# Nanobody design against the YtzH-like protein from Bacillaceae

Target sequence: MPLDYQNQVTLLKDLLSEHQTECCGTAAECEQIERLIKSLMVNANVNDHVKNVLMNIYDYSQSSKNASELNSHISSQQENLTHWIQEIDSFS

Starting nanobody, numbered sequentially along the chain: EVQLQASGGGLVQAGGSLRLSCAASRSPGPPLLMGWYRQAPGKQRELVASISLRGPTNYPDSVKGRFAISRDNAENTVYLQMNSLKPEDTAVYYCNTVDQDLEQFWGQGTQVTVSS

Here is the predicted structure of the unmutated complex.
Amino acid sequence: MPLDYQNQVTLLKDLLSEHQTECCGTAAECEQIERLIKSLMVNANVNDHVKNVLMNIYDYSQSSKNASELNSHISSQQENLTHWIQEIDSFS
Amino acid sequence: EVQLQASGGGLVQAGGSLRLSCAASRSPGPPLLMGWYRQAPGKQRELVASISLRGPTNYPDSVKGRFAISRDNAENTVYLQMNSLKPEDTAVYYCNTVDQDLEQFWGQGTQVTVSS
Repeated sequence: MPLDYQNQVTLLKDLLSEHQTECCGTAAECEQIERLIKSLMVNANVNDHVKNVLMNIYDYSQSSKNASELNSHISSQQENLTHWIQEIDSFS
Repeated sequence: EVQLQASGGGLVQAGGSLRLSCAASRSPGPPLLMGWYRQAPGKQRELVASISLRGPTNYPDSVKGRFAISRDNAENTVYLQMNSLKPEDTAVYYCNTVDQDLEQFWGQGTQVTVSS
């Protein structure tokens, strides 16, 4: 069975909060973020604002995964991570 | 594959407490998310509580302040402490896990009945 919307949002927030608080992460976490976003984007109830936030997070996960120094990249994105986590809290 | 064994349900009077537990076996690693859902007759299954591997929790307003979720990562077990129970809490309660491959697993459910 597919993950429901609430589980996907909760898990996305958890992964981003790890990157925010620890200022480090892994390529596997970036891939989990990408998979969650792809699944959320096909949900018919996702409005344009939510889609825009998800697209920004997707771009972050792509750039983080491809960065030559992953943890330095994550650290440089702290303002965005804080913003996106606050936006995710409003997705309910 | 992951197997979930839930216990702790039963009949309790309004204002009472129950503690549910659910152990995950055959999990290749600690689940990313563990939680409890409930389904009352004629209603859709709804989230009651979730707890991520890192500790953050979520509750709907209907149970916030009355229910507390916790997990034991060494035993891959999730608990739900339910206090100040109301007749509206009567439902079948299901435990749930999401593994590191984002696969979801469900327990068989345990009945909680709150009498007035």

All structures and binding changes here are computed from predicted interfaces, and none is measured.

## 1. S52→L

Here is the prediction for S52→L: binding is up relative to the starting design. In the binder's CDR2, S52 hydrogen-bonds to target D14. Leucine gives up that bond but rests against D14, L15 and E18 on a target helix, and covering this partly nonpolar patch is probably worth more than an exposed hydrogen bond. Nearby, binder R54 gains a hydrogen bond to the backbone of target C24. In CDR3, D101 adds a salt bridge to target R35, and L102 reaches target Q32. The variant becomes the template, the best design so far, on which the next substitution is made.

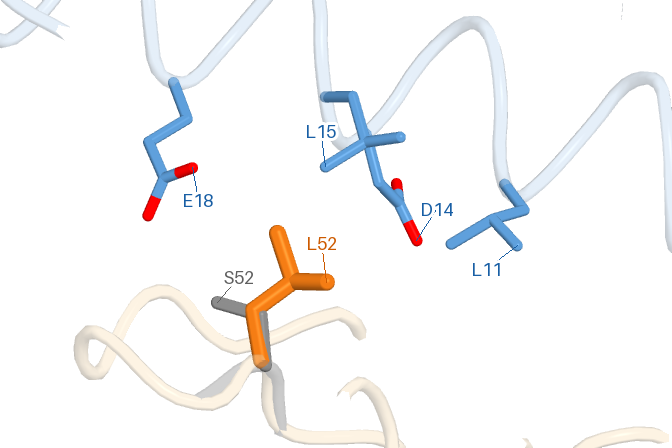
S52→L near target L11, D14, L15 and E18, with the old binder laid onto the new pose, the old side chain in gray, the new one in orange and target residues in blue. These views use one predicted model apiece and draw its polar contacts as dashes; the discussion ignores those that don't recur across predictions.

## 2. L102→F

Computed for L102→F: much weaker binding to the target. In the template, this CDR3 leucine sits against Q32, R35 and L36 on a target helix. With phenylalanine, the binder cannot be placed reliably, so there are no new contacts to compare. Both side chains are hydrophobic, which suggests a problem of shape: a broad, rigid ring may not fit where leucine does. The template keeps L102.

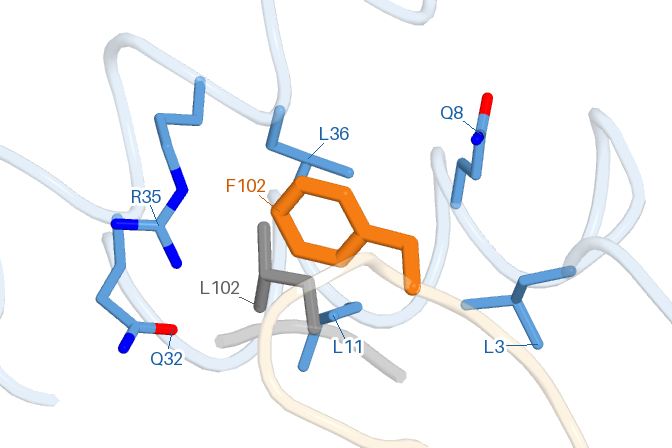
L102→F with target L3, Q8, L11, Q32, R35 and L36.

## 3. P56→F

In the P56→F variant, the predicted interaction with the target is strengthened. The CDR2 proline touches only target E18. Phenylalanine lies across D14, S17 and E18, and its backbone hydrogen-bonds to E18. The ring probably helps by covering more of the helix, while replacing proline frees a backbone NH to act as a donor. In CDR3, the Q100 backbone gains a hydrogen bond to target R35, and L102 loses touch with target Q32. F56 joins L52 in the template.

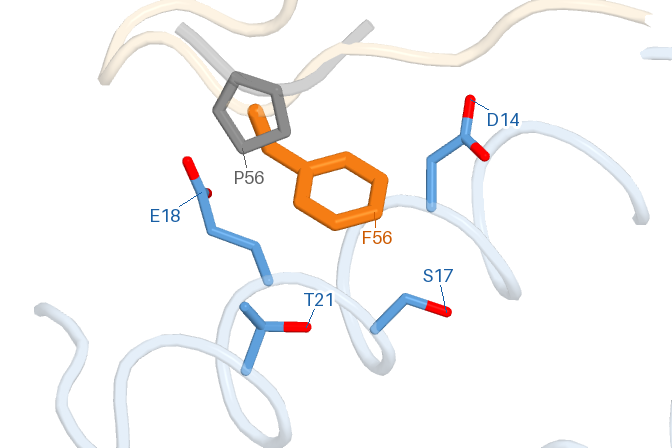
P56→F with target D14, S17, E18 and T21.

## 4. F56→K

Under F56→K, predicted affinity for the target goes down. Lysine keeps the backbone hydrogen bond to target E18 and still touches S17 and E18, but it no longer covers D14. The binder's Q100 backbone also loses its bond to target Q32. A positive charge might seem suited to these acidic neighbors, yet no salt bridge forms. A flat ring appears to serve this surface better than a flexible chain, and F56 stays.

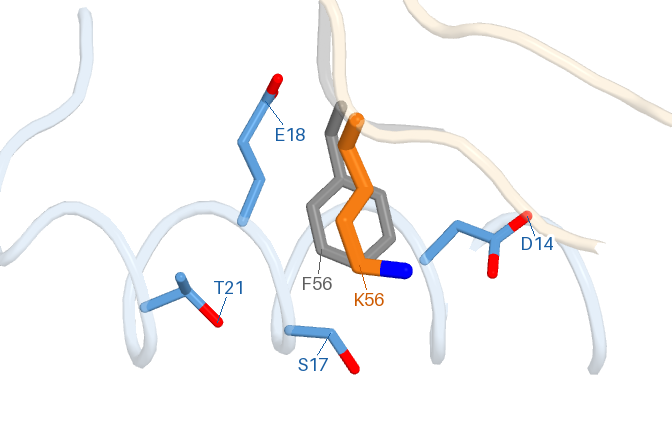
F56→K with target D14, S17, E18 and T21.

## 5. R54→N

R54→N yields a binder that, compared to the template, is predicted to grip the target far less firmly. This CDR2 arginine lies against target E18 and E29, forms salt bridges with both, and hydrogen-bonds to the backbone of C24 in a target loop. The asparagine variant has no dependable binding pose. Short and neutral, asparagine presumably can neither span these groups nor balance their negative charge. R54 is retained.

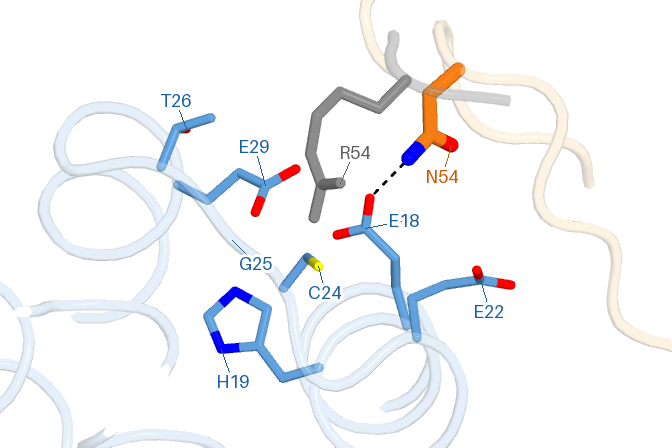
R54→N with target E18, E22, C24 and E29 among the surrounding residues.

## 6. R54→Y and F56→Y

Judged against the template, R54→Y with F56→Y confers greatly diminished binding in the prediction. Binder Y54 touches target L15, E18 and E29, but the salt bridges and the bond to C24 are gone. Y56 covers the same residues as phenylalanine, without the backbone bond to E18. Binder L52 also loses target E18, and Q100 and L102 lose target R35, while E103 picks up target P2. The substitutions are not separated here, though round 5 makes the missing arginine the likelier cause. Neither is kept.

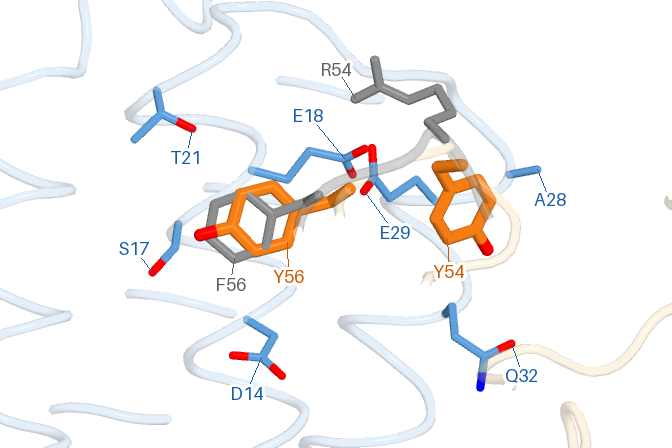
R54→Y and F56→Y with target D14, S17, E18, E29 and Q32.

## 7. G55→P

Here is the computed call for G55→P: binding is down. Glycine and proline alike only graze target E18, and the changes show up in their neighbors. Binder F56 loses its contact with target D14 and its backbone bond to E18, touching T21 instead. Binder R54 gains contact with target C24, and L102 loses target R35. Proline restricts the backbone far more than glycine does, so it probably bends CDR2 away from its preferred shape. The template keeps G55.

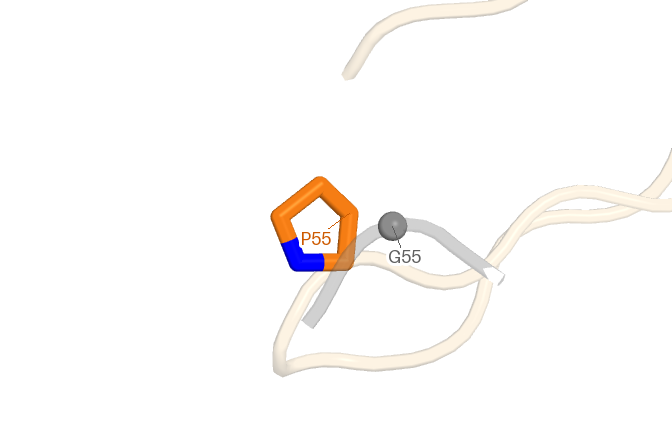
G55→P, with no target residue close enough to be drawn.

## 8. R54→P and E103→Y

Computed for R54→P with E103→Y: far weaker binding to the target. Proline removes the arginine that pairs with target E18 and E29, and tyrosine replaces a CDR3 glutamate that hydrogen-bonds to the backbone of target M1. No trustworthy pose emerges. Losing R54 could account for this by itself, as in round 5, so the result says little about Y103. The template is unchanged.

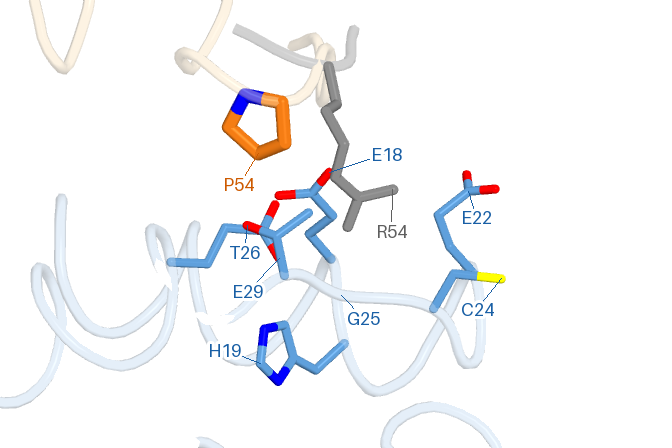
R54→P with target E18, E22, C24 and E29 among the surrounding residues.

## 9. L52→A

In the L52→A variant, the modelled interaction with the target is weakened. Alanine still touches target D14 but falls short of L15 and E18, and the binder shifts. Its L33 and framework Y37 now meet target N7, with Y37 also touching M1. Meanwhile binder L32 loses target L11, and R54 loses its bond to C24 and its close contact with E29. Leucine's bulk seems to help seat the binder so that these other residues can engage. L52 stays.

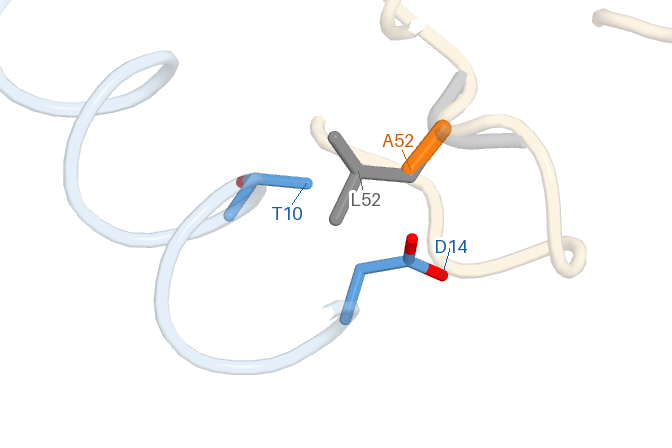
L52→A with target T10 and D14, the old binder laid onto the new pose.

## 10. L52→S and F56→Y

Under L52→S with F56→Y, expected affinity for the target goes down. Binder S52 restores the hydrogen bond to target D14 but leaves L15 and E18. Y56 moves off E18 to lie against target K13, D14 and S17, hydrogen-bonding to S17. The pose shifts, bringing binder L33, Y37 and S50 to target N7, while L32 loses target L11 and Q32, and R54 loses its bond to C24. The resemblance to round 9 points toward the small residue at 52, although this pair cannot establish that. Both substitutions are dropped.

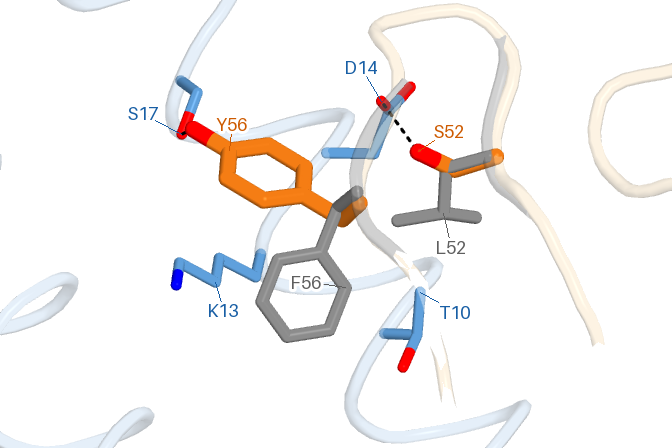
L52→S and F56→Y with target T10, K13, D14 and S17, the old binder laid onto the new pose.

## 11. F56→Y and Q100→E

F56→Y with Q100→E yields a binder that is predicted to grip the target more firmly than the template does. Y56 preserves phenylalanine's contacts with target D14, S17 and E18, including the backbone bond. In CDR3, E100 keeps a backbone bond to target Q32 but loses glutamine's side-chain bond to Q32 and its backbone bond to R35. Binder L102 also loses target R35, and Q104 loses target L3. These contacts do not explain the gain, and neither substitution can be credited alone. Both enter the template.

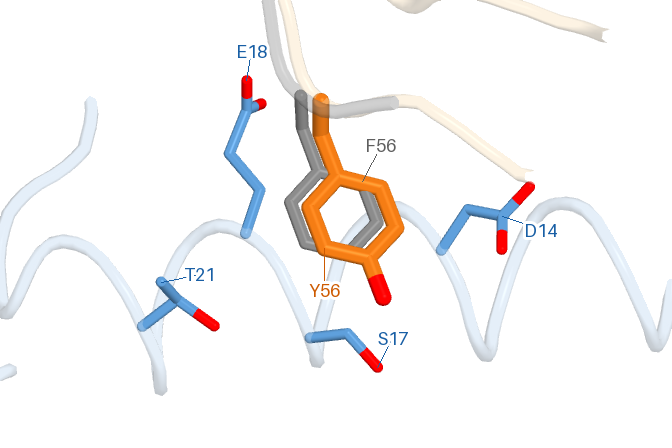
F56→Y with target D14, S17, E18 and T21.

## 12. L102→G

Judged against the new template, L102→G confers diminished predicted binding to the target. Glycine retains the backbone-to-backbone hydrogen bond with target L3 but has no side chain to set against L36. Binder E100 loses its bond to target Q32, although Q104 regains target L3. Together with round 2, this suggests that the site needs hydrophobic filling of about leucine's size and shape. L102 remains.

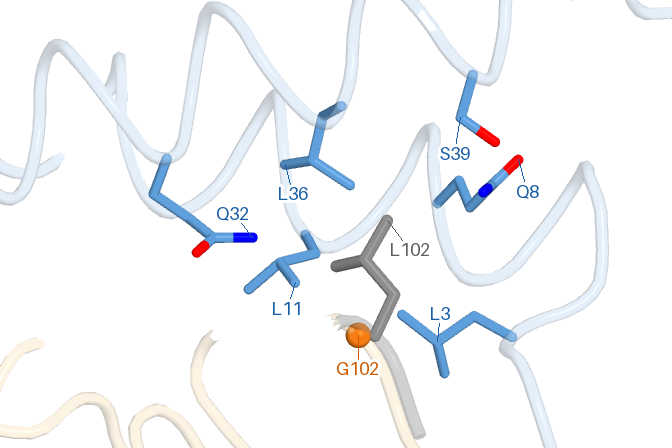
L102→G with target L3, Q8, L11, Q32, L36 and S39.

## 13. E103→I

Here is the prediction for E103→I: binding is about flat. The binder's glutamate hydrogen-bonds to the backbone of target M1, whereas isoleucine leans on target P2. Both contacts involve the tip of the target's N-terminal loop, where a polar bond and a small nonpolar contact seem to be of similar value. With no clear gain, the template keeps E103.

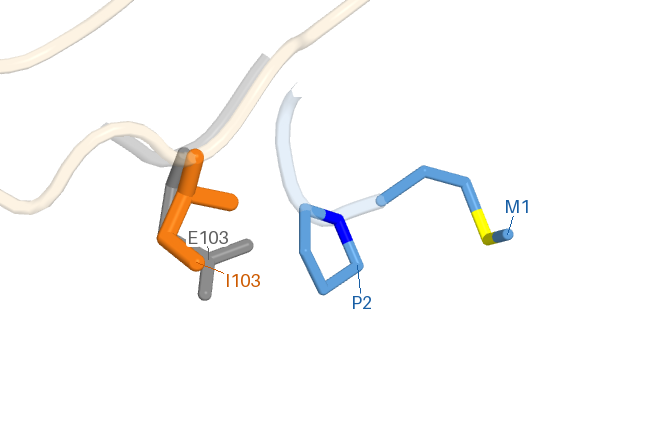
E103→I with target M1 and P2.

## 14. R54→S and L102→I

Computed for R54→S with L102→I: much weaker binding to the target. Serine lacks the length and charge to bridge target E18 and E29, and isoleucine changes the branching of the side chain that meets target L36. The prediction fails to settle on a credible pose. Every earlier variant lacking R54 also fares very poorly, so this round cannot show whether I102 would be tolerated alone. Neither substitution is carried forward.

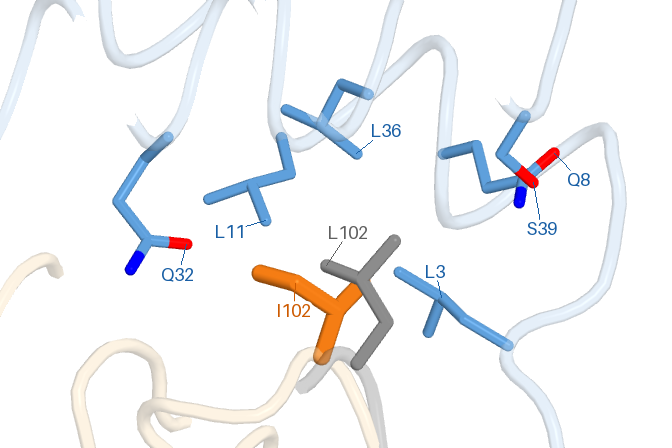
L102→I with target L3, Q8, L11, Q32, L36 and S39.

## 15. E103→R and Q104→I

In the variant with E103→R and Q104→I, the predicted interaction with the target is essentially preserved. Binder R103 rests against target M1 in place of hydrogen-bonding to it. I104 keeps glutamine's backbone-to-backbone bond with M1 and adds nonpolar contact with target M1 and L3. A backbone bond does not require a particular side chain, which may explain the tolerance, though opposing effects could also cancel. The template stays as it is.

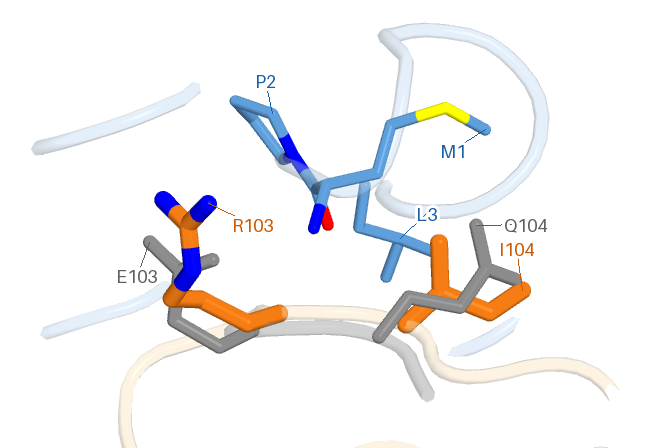
E103→R and Q104→I with target M1, P2 and L3.

## 16. L32→G

Under L32→G, modelled affinity for the target goes down. This CDR1 leucine nestles against target L11 and Q32, while glycine makes no lasting contact. Binder R54, L102 and Q104 gain contacts with target C24, Q8 and L3, respectively, but these do not make up the loss. The likely cost is uncovered hydrophobic surface at L11, perhaps with a looser CDR1. L32 is retained.

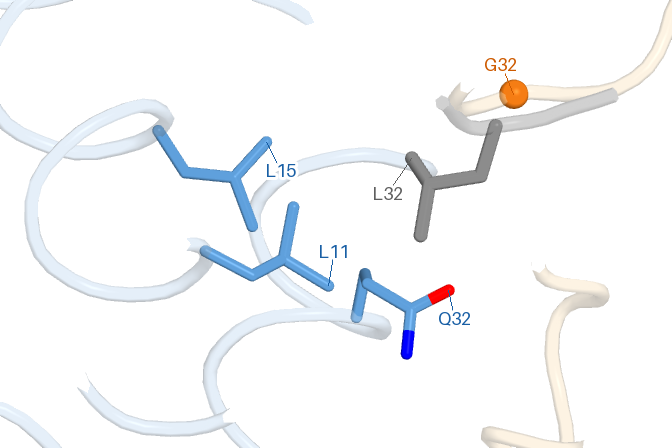
L32→G with target L11, L15 and Q32.

## The best design

The best design is the template from round 11, which differs from the start by S52→L, P56→Y and Q100→E. Its predicted binding is far better than the starting nanobody's, and its interface is modelled with confidence.

Final sequence: EVQLQASGGGLVQAGGSLRLSCAASRSPGPPLLMGWYRQAPGKQRELVASILLRGYTNYPDSVKGRFAISRDNAENTVYLQMNSLKPEDTAVYYCNTVDEDLEQFWGQGTQVTVSS

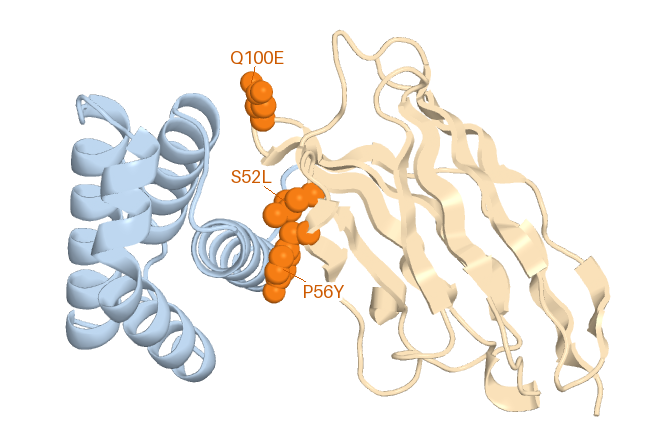
The whole final complex, with the target in pale blue, the binder in pale orange and the side chains that differ from the start as orange spheres.

## What this target wants from a binder

Above all, the predictions favor arginine at binder position 54, bridging target E18 and E29 and reaching the C24 backbone. Every variant without it fares far worse, though only asparagine is tested alone.

The rest of CDR2 does best when it covers the target helix from D14 to E18. That means leucine at 52 rather than serine or alanine, and an aromatic ring at 56 rather than proline or lysine. Glycine is preferred to proline at 55.

The predictions also favor leucine at binder position 32, against target L11 and Q32, and at 102, against target L36. Glycine is to be avoided at both, as is phenylalanine at 102. E100 is supported only in combination with Y56. Binder positions 103 and 104, beside the target's N-terminus, accept the side chains tried in rounds 13 and 15 with little computed change, but gain nothing clear from them.